# Mutational analysis of a minibinder against a nucleotidyltransferase domain-containing protein

The target was a nucleotidyltransferase domain-containing protein from a Rhodospirillaceae bacterium.

Target sequence: MSIGELTRLDTVVQVLRAHEAALQRDGVRHVDVFGSLARGSADVRSDVDLCVELDPAARAKGFAQVGQIEDLRAQLRAIVGAPVDLVVAPVSKPDLRRHIDEDAVRAF

Starting binder sequence: MSKKEVKKIVDKYDLPKEAKEFVILYVDYSGDISKEELEDFLSSYTKEDHIKGKKYLSHNIKKYGN

The predicted pose of the binder on its target:
């Protein structure tokens, strides 16, 4: 019986919310879960798809931005305890934007 | 910007070949970039950020289709 048992999505959302203050201090304004986990079609081995919005003031300029993004991906992997596929808003690719808009579950 | 325009700008900078190739791939992946943003990117190159950027980009291209 799964009464009182959290789904994988619920667990990921809860751990992200537990780190909300720390992530916001690092400039993360919002985190959404999307992809197969948000759709309810993920298995236990699926990567966690996250879309983040950064405060503009916290966003690194120039080439440093790609380093910032990879550092954040690694931090989120450590938080959720599973591989993370990270997308940073705004998302310019139309199909990806649409999938996120349709599927996203706001963690914070 | 078209791929041709991006390459023309990138070729003006004195960067390693692999760094130029990375920038072209990243711009194509990220989509809309202004000339000013591209030049800020090219003029602030560091090897450390390039190594991290390659890790991020190779992962995301596999997943999201670039």
């Amino acid at each position: 019986m799964s009464i009182g048992e959290l789904t994988r999505l619920d667990t990921v959302v809860q751990v992200l919310r537990a780190h909300e203050a720390a992530l916001q201090r690092d400039g993360v304004r919002h985190v959404d879960v999307f992809g197969s986990l948000a759709r309810g079609s993920a298995d236990v081995r699926s990567d966690v798809d996250l879309c983040v919005e950064l405060d503009p003031a916290a966003r690194a300029k120039g080439f440093a931005q790609v380093g910032q993004i990879e550092d954040l991906r690694a931090q989120l992997r450590a938080i959720v305890g599973a591989p993370v596929d990270l997308v940073v808003a705004p998302v310019s690719k139309p199909d990806l934007r649409r999938h996120i808009d349709e599927d996203a579950v706001r963690a914070f | 910007m078209s791929k041709k325009e991006v390459k023309k700008i990138v070729d003006k900078y004195d960067l390693p070949k692999e760094a130029k190739e990375f920038v072209i791939l990243y711009v194509d992946y990220s989509g809309d970039i202004s000339k000013e943003e591209l030049e800020d990117f090219l003029s602030s190159y560091t090897k450390e950020d390039h190594i991290k950027g390659k890790k991020y980009l190779s992962h995301n291209i596999k997943k999201y289709g670039n």

All structures and effects described here were predicted computationally, not measured.

## Round 1: Y56W and H59R

Y56W and H59R, in binder helix 4, were together expected to enhance affinity and entered the parent sequence. Like tyrosine, W56 touched target I69 and hydrogen-bonded to the target L86 backbone, but its other packing shifted from L86 to E70. Whereas histidine had hydrogen-bonded to target D85, R59 formed salt bridges with target D47 and D85 and bonded to the V84 backbone. A long cation plausibly suited this acidic patch, despite nearby target R73.

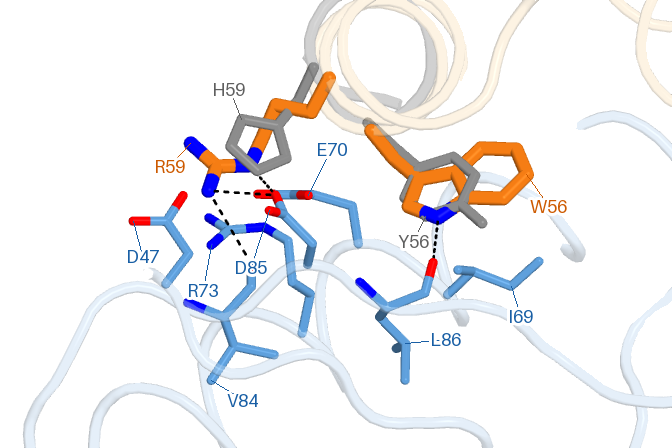
Y56W and H59R (old side chains gray, new orange) with target D47, I69, E70, D85 and L86 (blue). Each close-up shows one of several predicted models, with close polar atoms joined by dashes; the text follows the consensus of the predictions, so the two can differ.

## Round 2: T46D and Y64F

The T46D/Y64F variant outperformed the parent sequence in silico and replaced it. Binder loop position 46 only grazed target F63, before and after. In helix 4, F64 gave up tyrosine's hydrogen bond to target D49 and packed against that residue instead, retaining target F34, D85, V87 and L96. This largely nonpolar site may not have needed a hydroxyl, although neither mutation was tested alone.

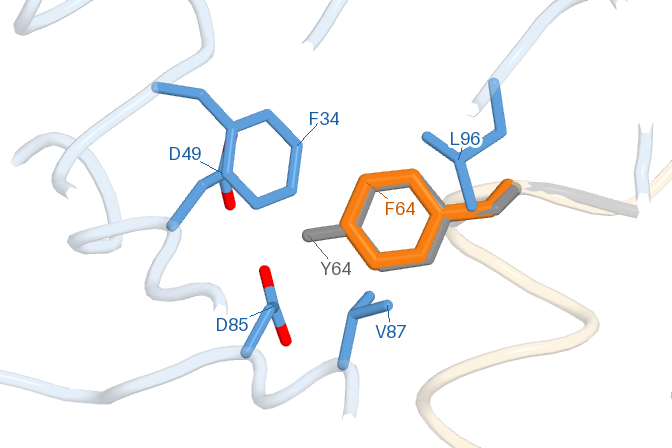
Y64F among target F34, D49, D85, V87 and L96.

## Round 3: D32N and K55L

D32N with K55L left predicted affinity about unchanged and was not kept. Binder loop residue 32 lost a marginal contact with target S92, and L55 in helix 4 lost lysine's salt bridge to target E70. That bridge appeared dispensable, perhaps because repulsion from target R73 had offset it.

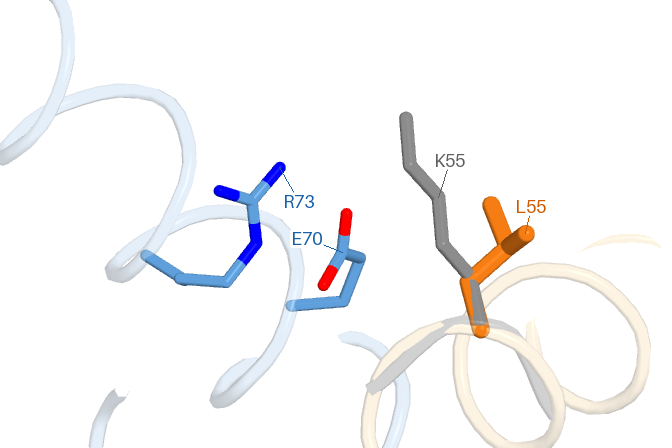
K55L beside target E70 and R73.

## Round 4: W56F and N60E

W56F and N60E were expected to reduce affinity sharply and were discarded. The smaller F56 ring still met target V66 and I69 but lost E70 and the L86 backbone hydrogen bond. Binder E60 also forfeited asparagine's bond to that backbone and brought negative charge near target D85. Both reduced packing and repulsion could have contributed.

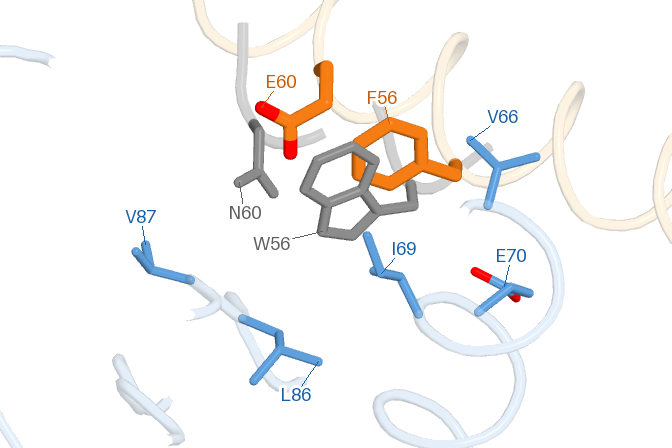
W56F and N60E with target V66, I69, E70 and L86.

## Round 5: H50I and K52H

Combining H50I and K52H in helix 4 was expected to hurt greatly, and the parent sequence stood. Binder H50 had rested on target F63, while K52 had lain against target G67 and E70 and formed a salt bridge with D71. Losing that bridge may have mattered, but the variant could not be placed reliably on the target.

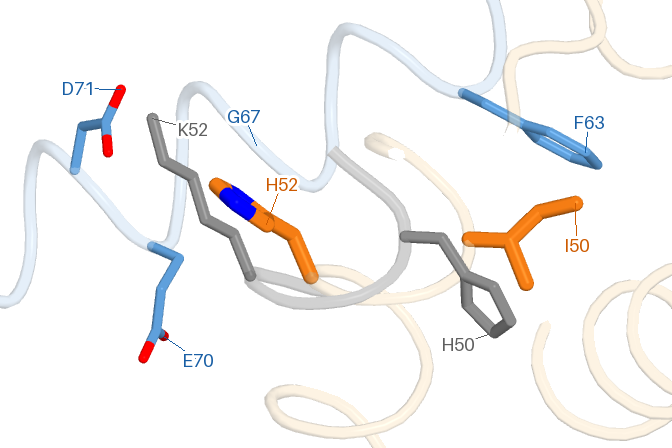
H50I and K52H with target F63, G67, E70 and D71.

## Round 6: Y45N and K63E

The Y45N/K63E variant underperformed severely in silico and was dropped. Binder loop residue Y45 had covered target F63, and K63 in helix 4 had paired with target D49 and D85. No dependable binding arrangement emerged, so lost aromatic packing and repulsion between acids remained only possible explanations.

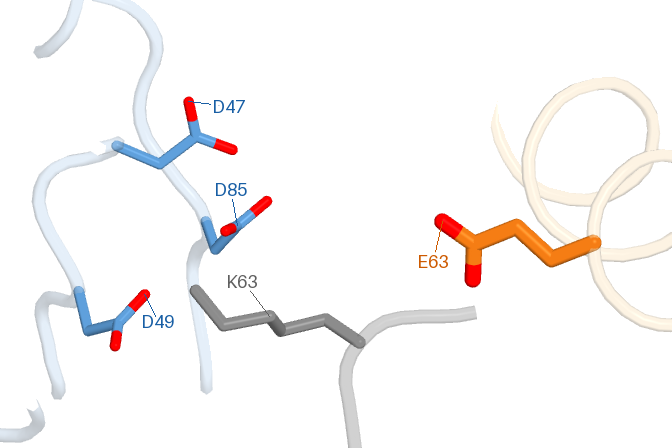
K63E, overlaid on the earlier design's pose, near target D47, D49 and D85.

## Round 7: F41W and D46A

F41W plus D46A was expected to reduce affinity and was not retained. In helix 3, W41 contacted target G62, F63 and V66 just as phenylalanine had, and binder residue 46 stayed peripheral. Elsewhere, binder D40 left target K61 and binder Y29 gained a backbone hydrogen bond to target K93. These contacts did not clearly explain the decline.

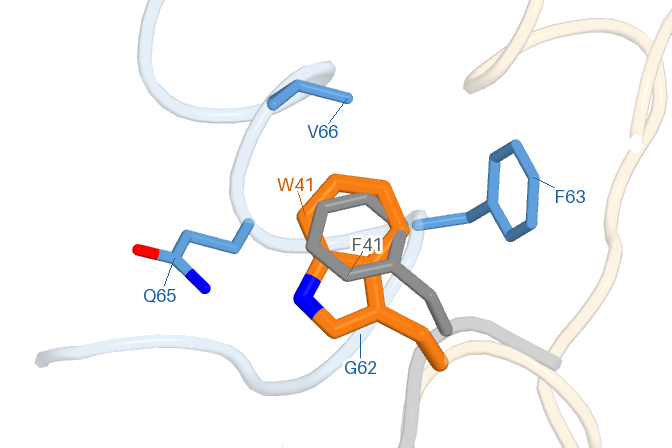
F41W beside target G62, F63, Q65 and V66.

## Round 8: K52E and F64Y

K52E and the reversion F64Y were expected to hurt substantially, and both were rejected. Binder Y64 regained its hydrogen bond to target D49. E52 replaced the salt bridge to target D71 with like-charge proximity to E70 and D71, and binder K55 lost its bridge too. Charge reversal seemed the likelier cause, though it was not isolated.

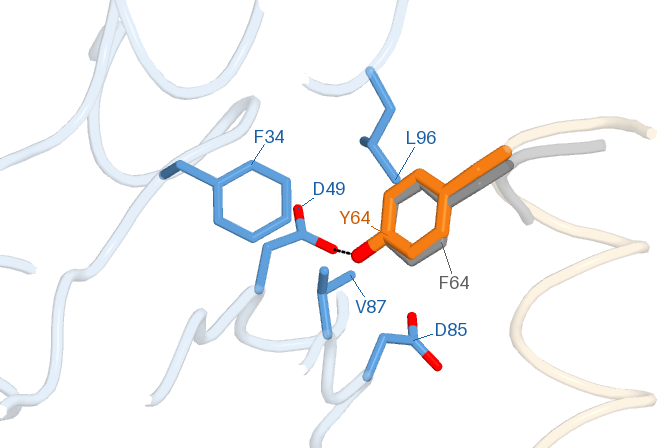
F64Y among target F34, D49, D85, V87 and L96.

## Round 9: S44E and W56L

With S44E and W56L, the binder underperformed by a wide margin in silico, and neither was kept. In helix 3, E44 lost serine's hydrogen bond to the target F63 backbone. L56 met target G67 and Q68 instead of tryptophan's partners V66, I69, E70 and L86. As in round 4, removing the indole may have loosened an anchor for helix 4.

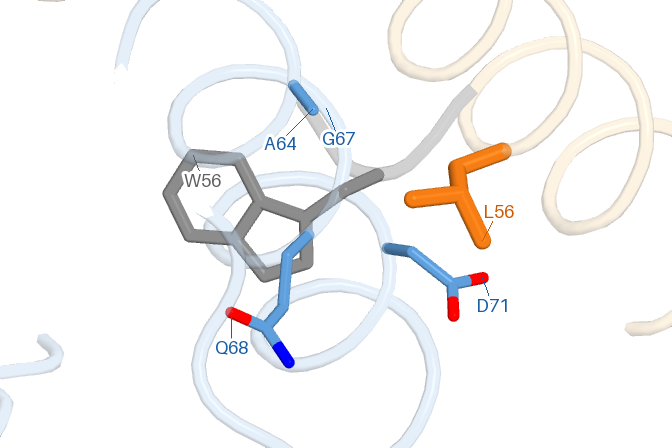
W56L, with the old binder overlaid on the new pose, near target G67 and Q68.

## Round 10: D46E and H50I

D46E and H50I were expected to reduce affinity and were set aside. E46 lost a faint contact with target F63, whereas I50 preserved histidine's packing there. Binder L15, A19 and F41 gained interactions with target F63, while S44 lost its hydrogen bond, suggesting a less favorable fit around that residue. The milder decline than in round 5, which shared H50I, hinted that K52H had been costly.

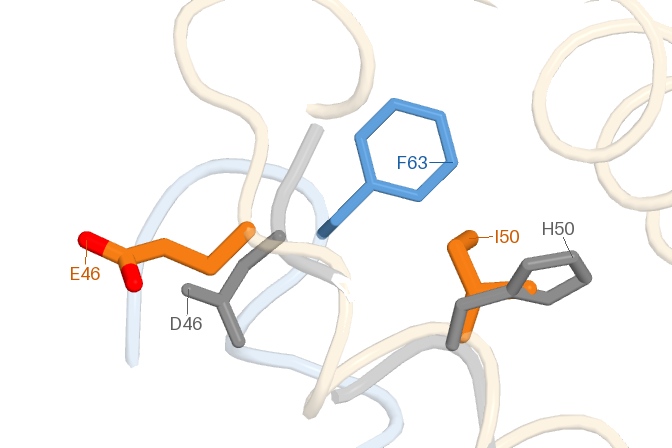
D46E and H50I around target F63.

## Round 11: F41M and N60T

F41M together with N60T was expected to help, and both joined the parent sequence. M41 retained the packing on target G62, F63 and V66, while T60 gave up the hydrogen bond to the target L86 backbone. Binder Y26 and D28 gained contacts with target Q65 and K93, respectively, as binder Y29 and D40 lost packing. Flexible methionine may have fitted more comfortably, but the contacts offered no clear explanation.

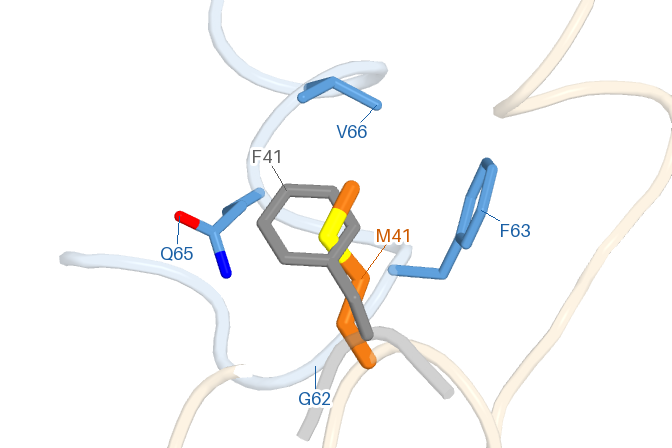
F41M beside target G62, F63, Q65 and V66.

## Round 12: Y26R and N66F

The Y26R/N66F pair underperformed in silico and was discarded. In helix 2, R26 still touched target V66 but lost tyrosine's hydrogen bond and packing with Q65. Terminal F66 packed against target K93 in place of a backbone hydrogen bond, and binder D28 also lost its bond to K93. Shedding these polar contacts possibly explained the result.

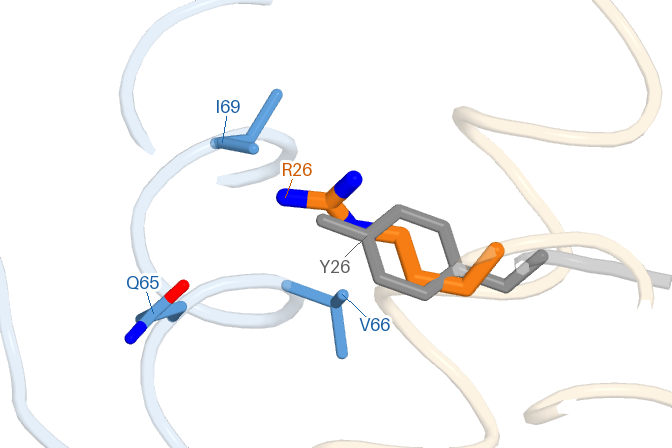
Y26R near target Q65, V66 and I69.

## Round 13: V23E and K63Y

V23E and K63Y were expected to hurt, leaving the parent sequence in place. E23 in helix 2 kept valine's contact with target F63 but set a charge beside the nonpolar ring. Binder Y63 exchanged salt bridges with target D49 and D85 for packing and a hydrogen bond to D49. Either mismatch could have been responsible.

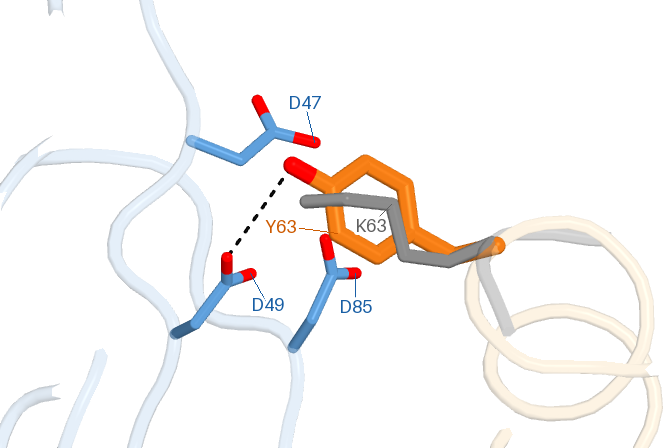
K63Y facing target D47, D49 and D85.

## Round 14: K55D and R59I

K55D with R59I was expected to reduce affinity greatly and was rejected. D55 lost contact with target E70, and I59 merely brushed target D85, without arginine's salt bridges or backbone bond. Binder K52 also lost some packing. Since K55L had been tolerated, the missing cation at 59 was the stronger suspect, although an acid at 55 may have added repulsion.

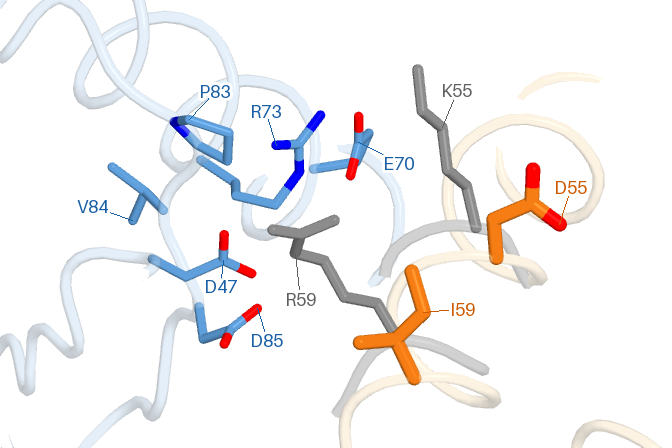
K55D and R59I with target D47, E70, R73 and D85.

## Round 15: D32E and R59K

The D32E/R59K variant roughly matched the parent sequence in silico and was not adopted. E32 lost contact with target S92. K59 preserved the salt bridges to target D47 and D85 without arginine's bond to the V84 backbone, suggesting that charge was the main requirement.

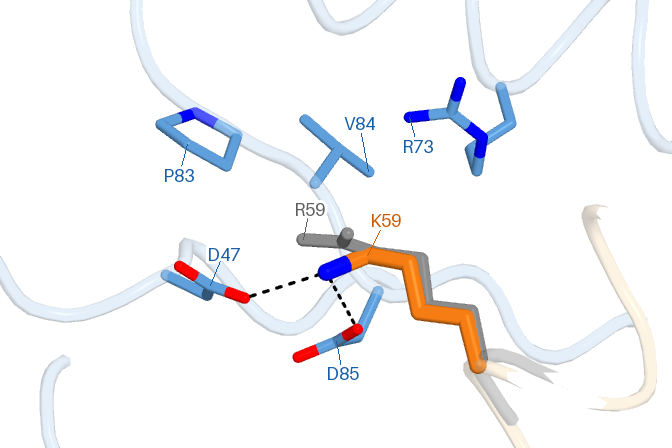
R59K with target D47, R73, V84 and D85.

## Round 16: I33V and Y45F

I33V and Y45F were expected neither to help nor to hurt and were not carried forward. Binder loop residue 33 lost a glancing contact with target Q65. F45 lay against target F63 as tyrosine had, implying that the hydroxyl added little.

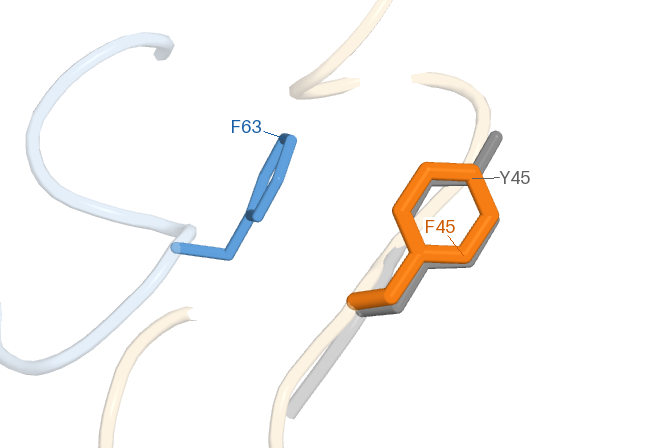
Y45F beside target F63.

## Round 17: F22K and K63R

F22K combined with K63R underperformed heavily in silico and was dropped. F22 in helix 2 had packed against target F63 and V66, and binder K63 had paired with target D49 and D85. The new complex was too uncertain to interpret. Because K63R conserved charge, placing lysine in a hydrophobic cluster seemed the more probable cause.

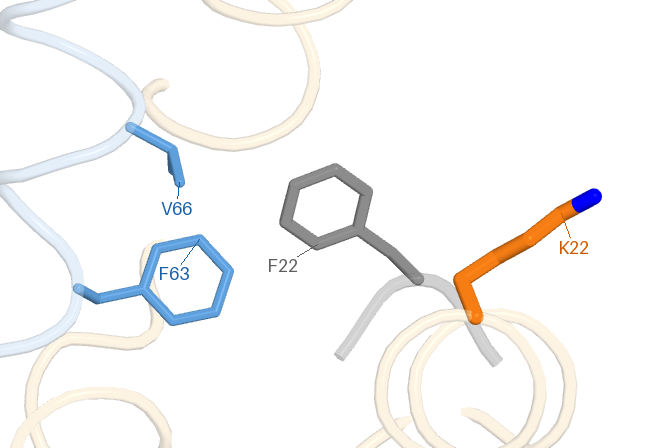
F22K, overlaid on the earlier design's pose, near target F63 and V66.

## Final design: F41M, T46D, Y56W, H59R, N60T and Y64F

The best design arose in round 11. It far outperformed the starting binder in silico, and its interface was predicted with confidence.

Final binder sequence: MSKKEVKKIVDKYDLPKEAKEFVILYVDYSGDISKEELEDMLSSYDKEDHIKGKKWLSRTIKKFGN

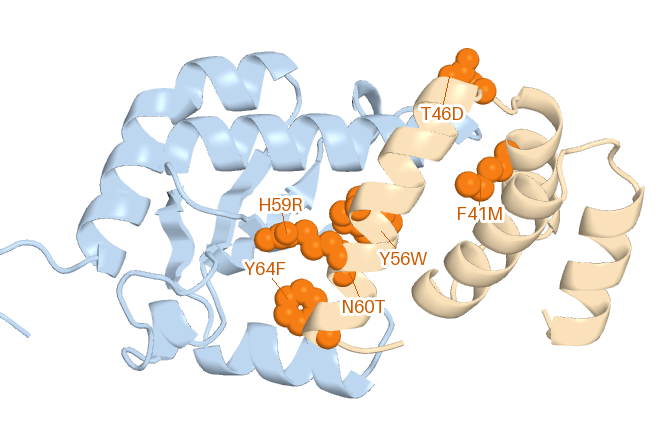
The final complex, with the target pale blue, the binder pale orange and mutated side chains as orange spheres.

## What the predictions favored

Because mutations came in pairs, preferences at single positions were inferred. Around target F63 and V66, the predictions favored a mostly nonpolar cradle of binder F22, V23, M41, H50 and tyrosine or phenylalanine at 45, edged by hydrogen bonds from Y26 and S44. Along helix 4, they favored tryptophan at 56 against target I69 and the L86 backbone, and phenylalanine at 64 against target F34, V87 and L96.

The target's acids were best matched by cations: binder K52 for target D71, arginine or lysine at 59 for target D47 and D85, and binder K63 for target D49 and D85. Conservative changes at binder 32 and 33, leucine at 55 and threonine at 60 were tolerated. The predictions disfavored designs with acids at binder 52, 55, 60 or 63, uncharged replacements for the cations at 52, 59 or 63, charges at 22 or 23, tryptophan at 41, or smaller side chains at 56.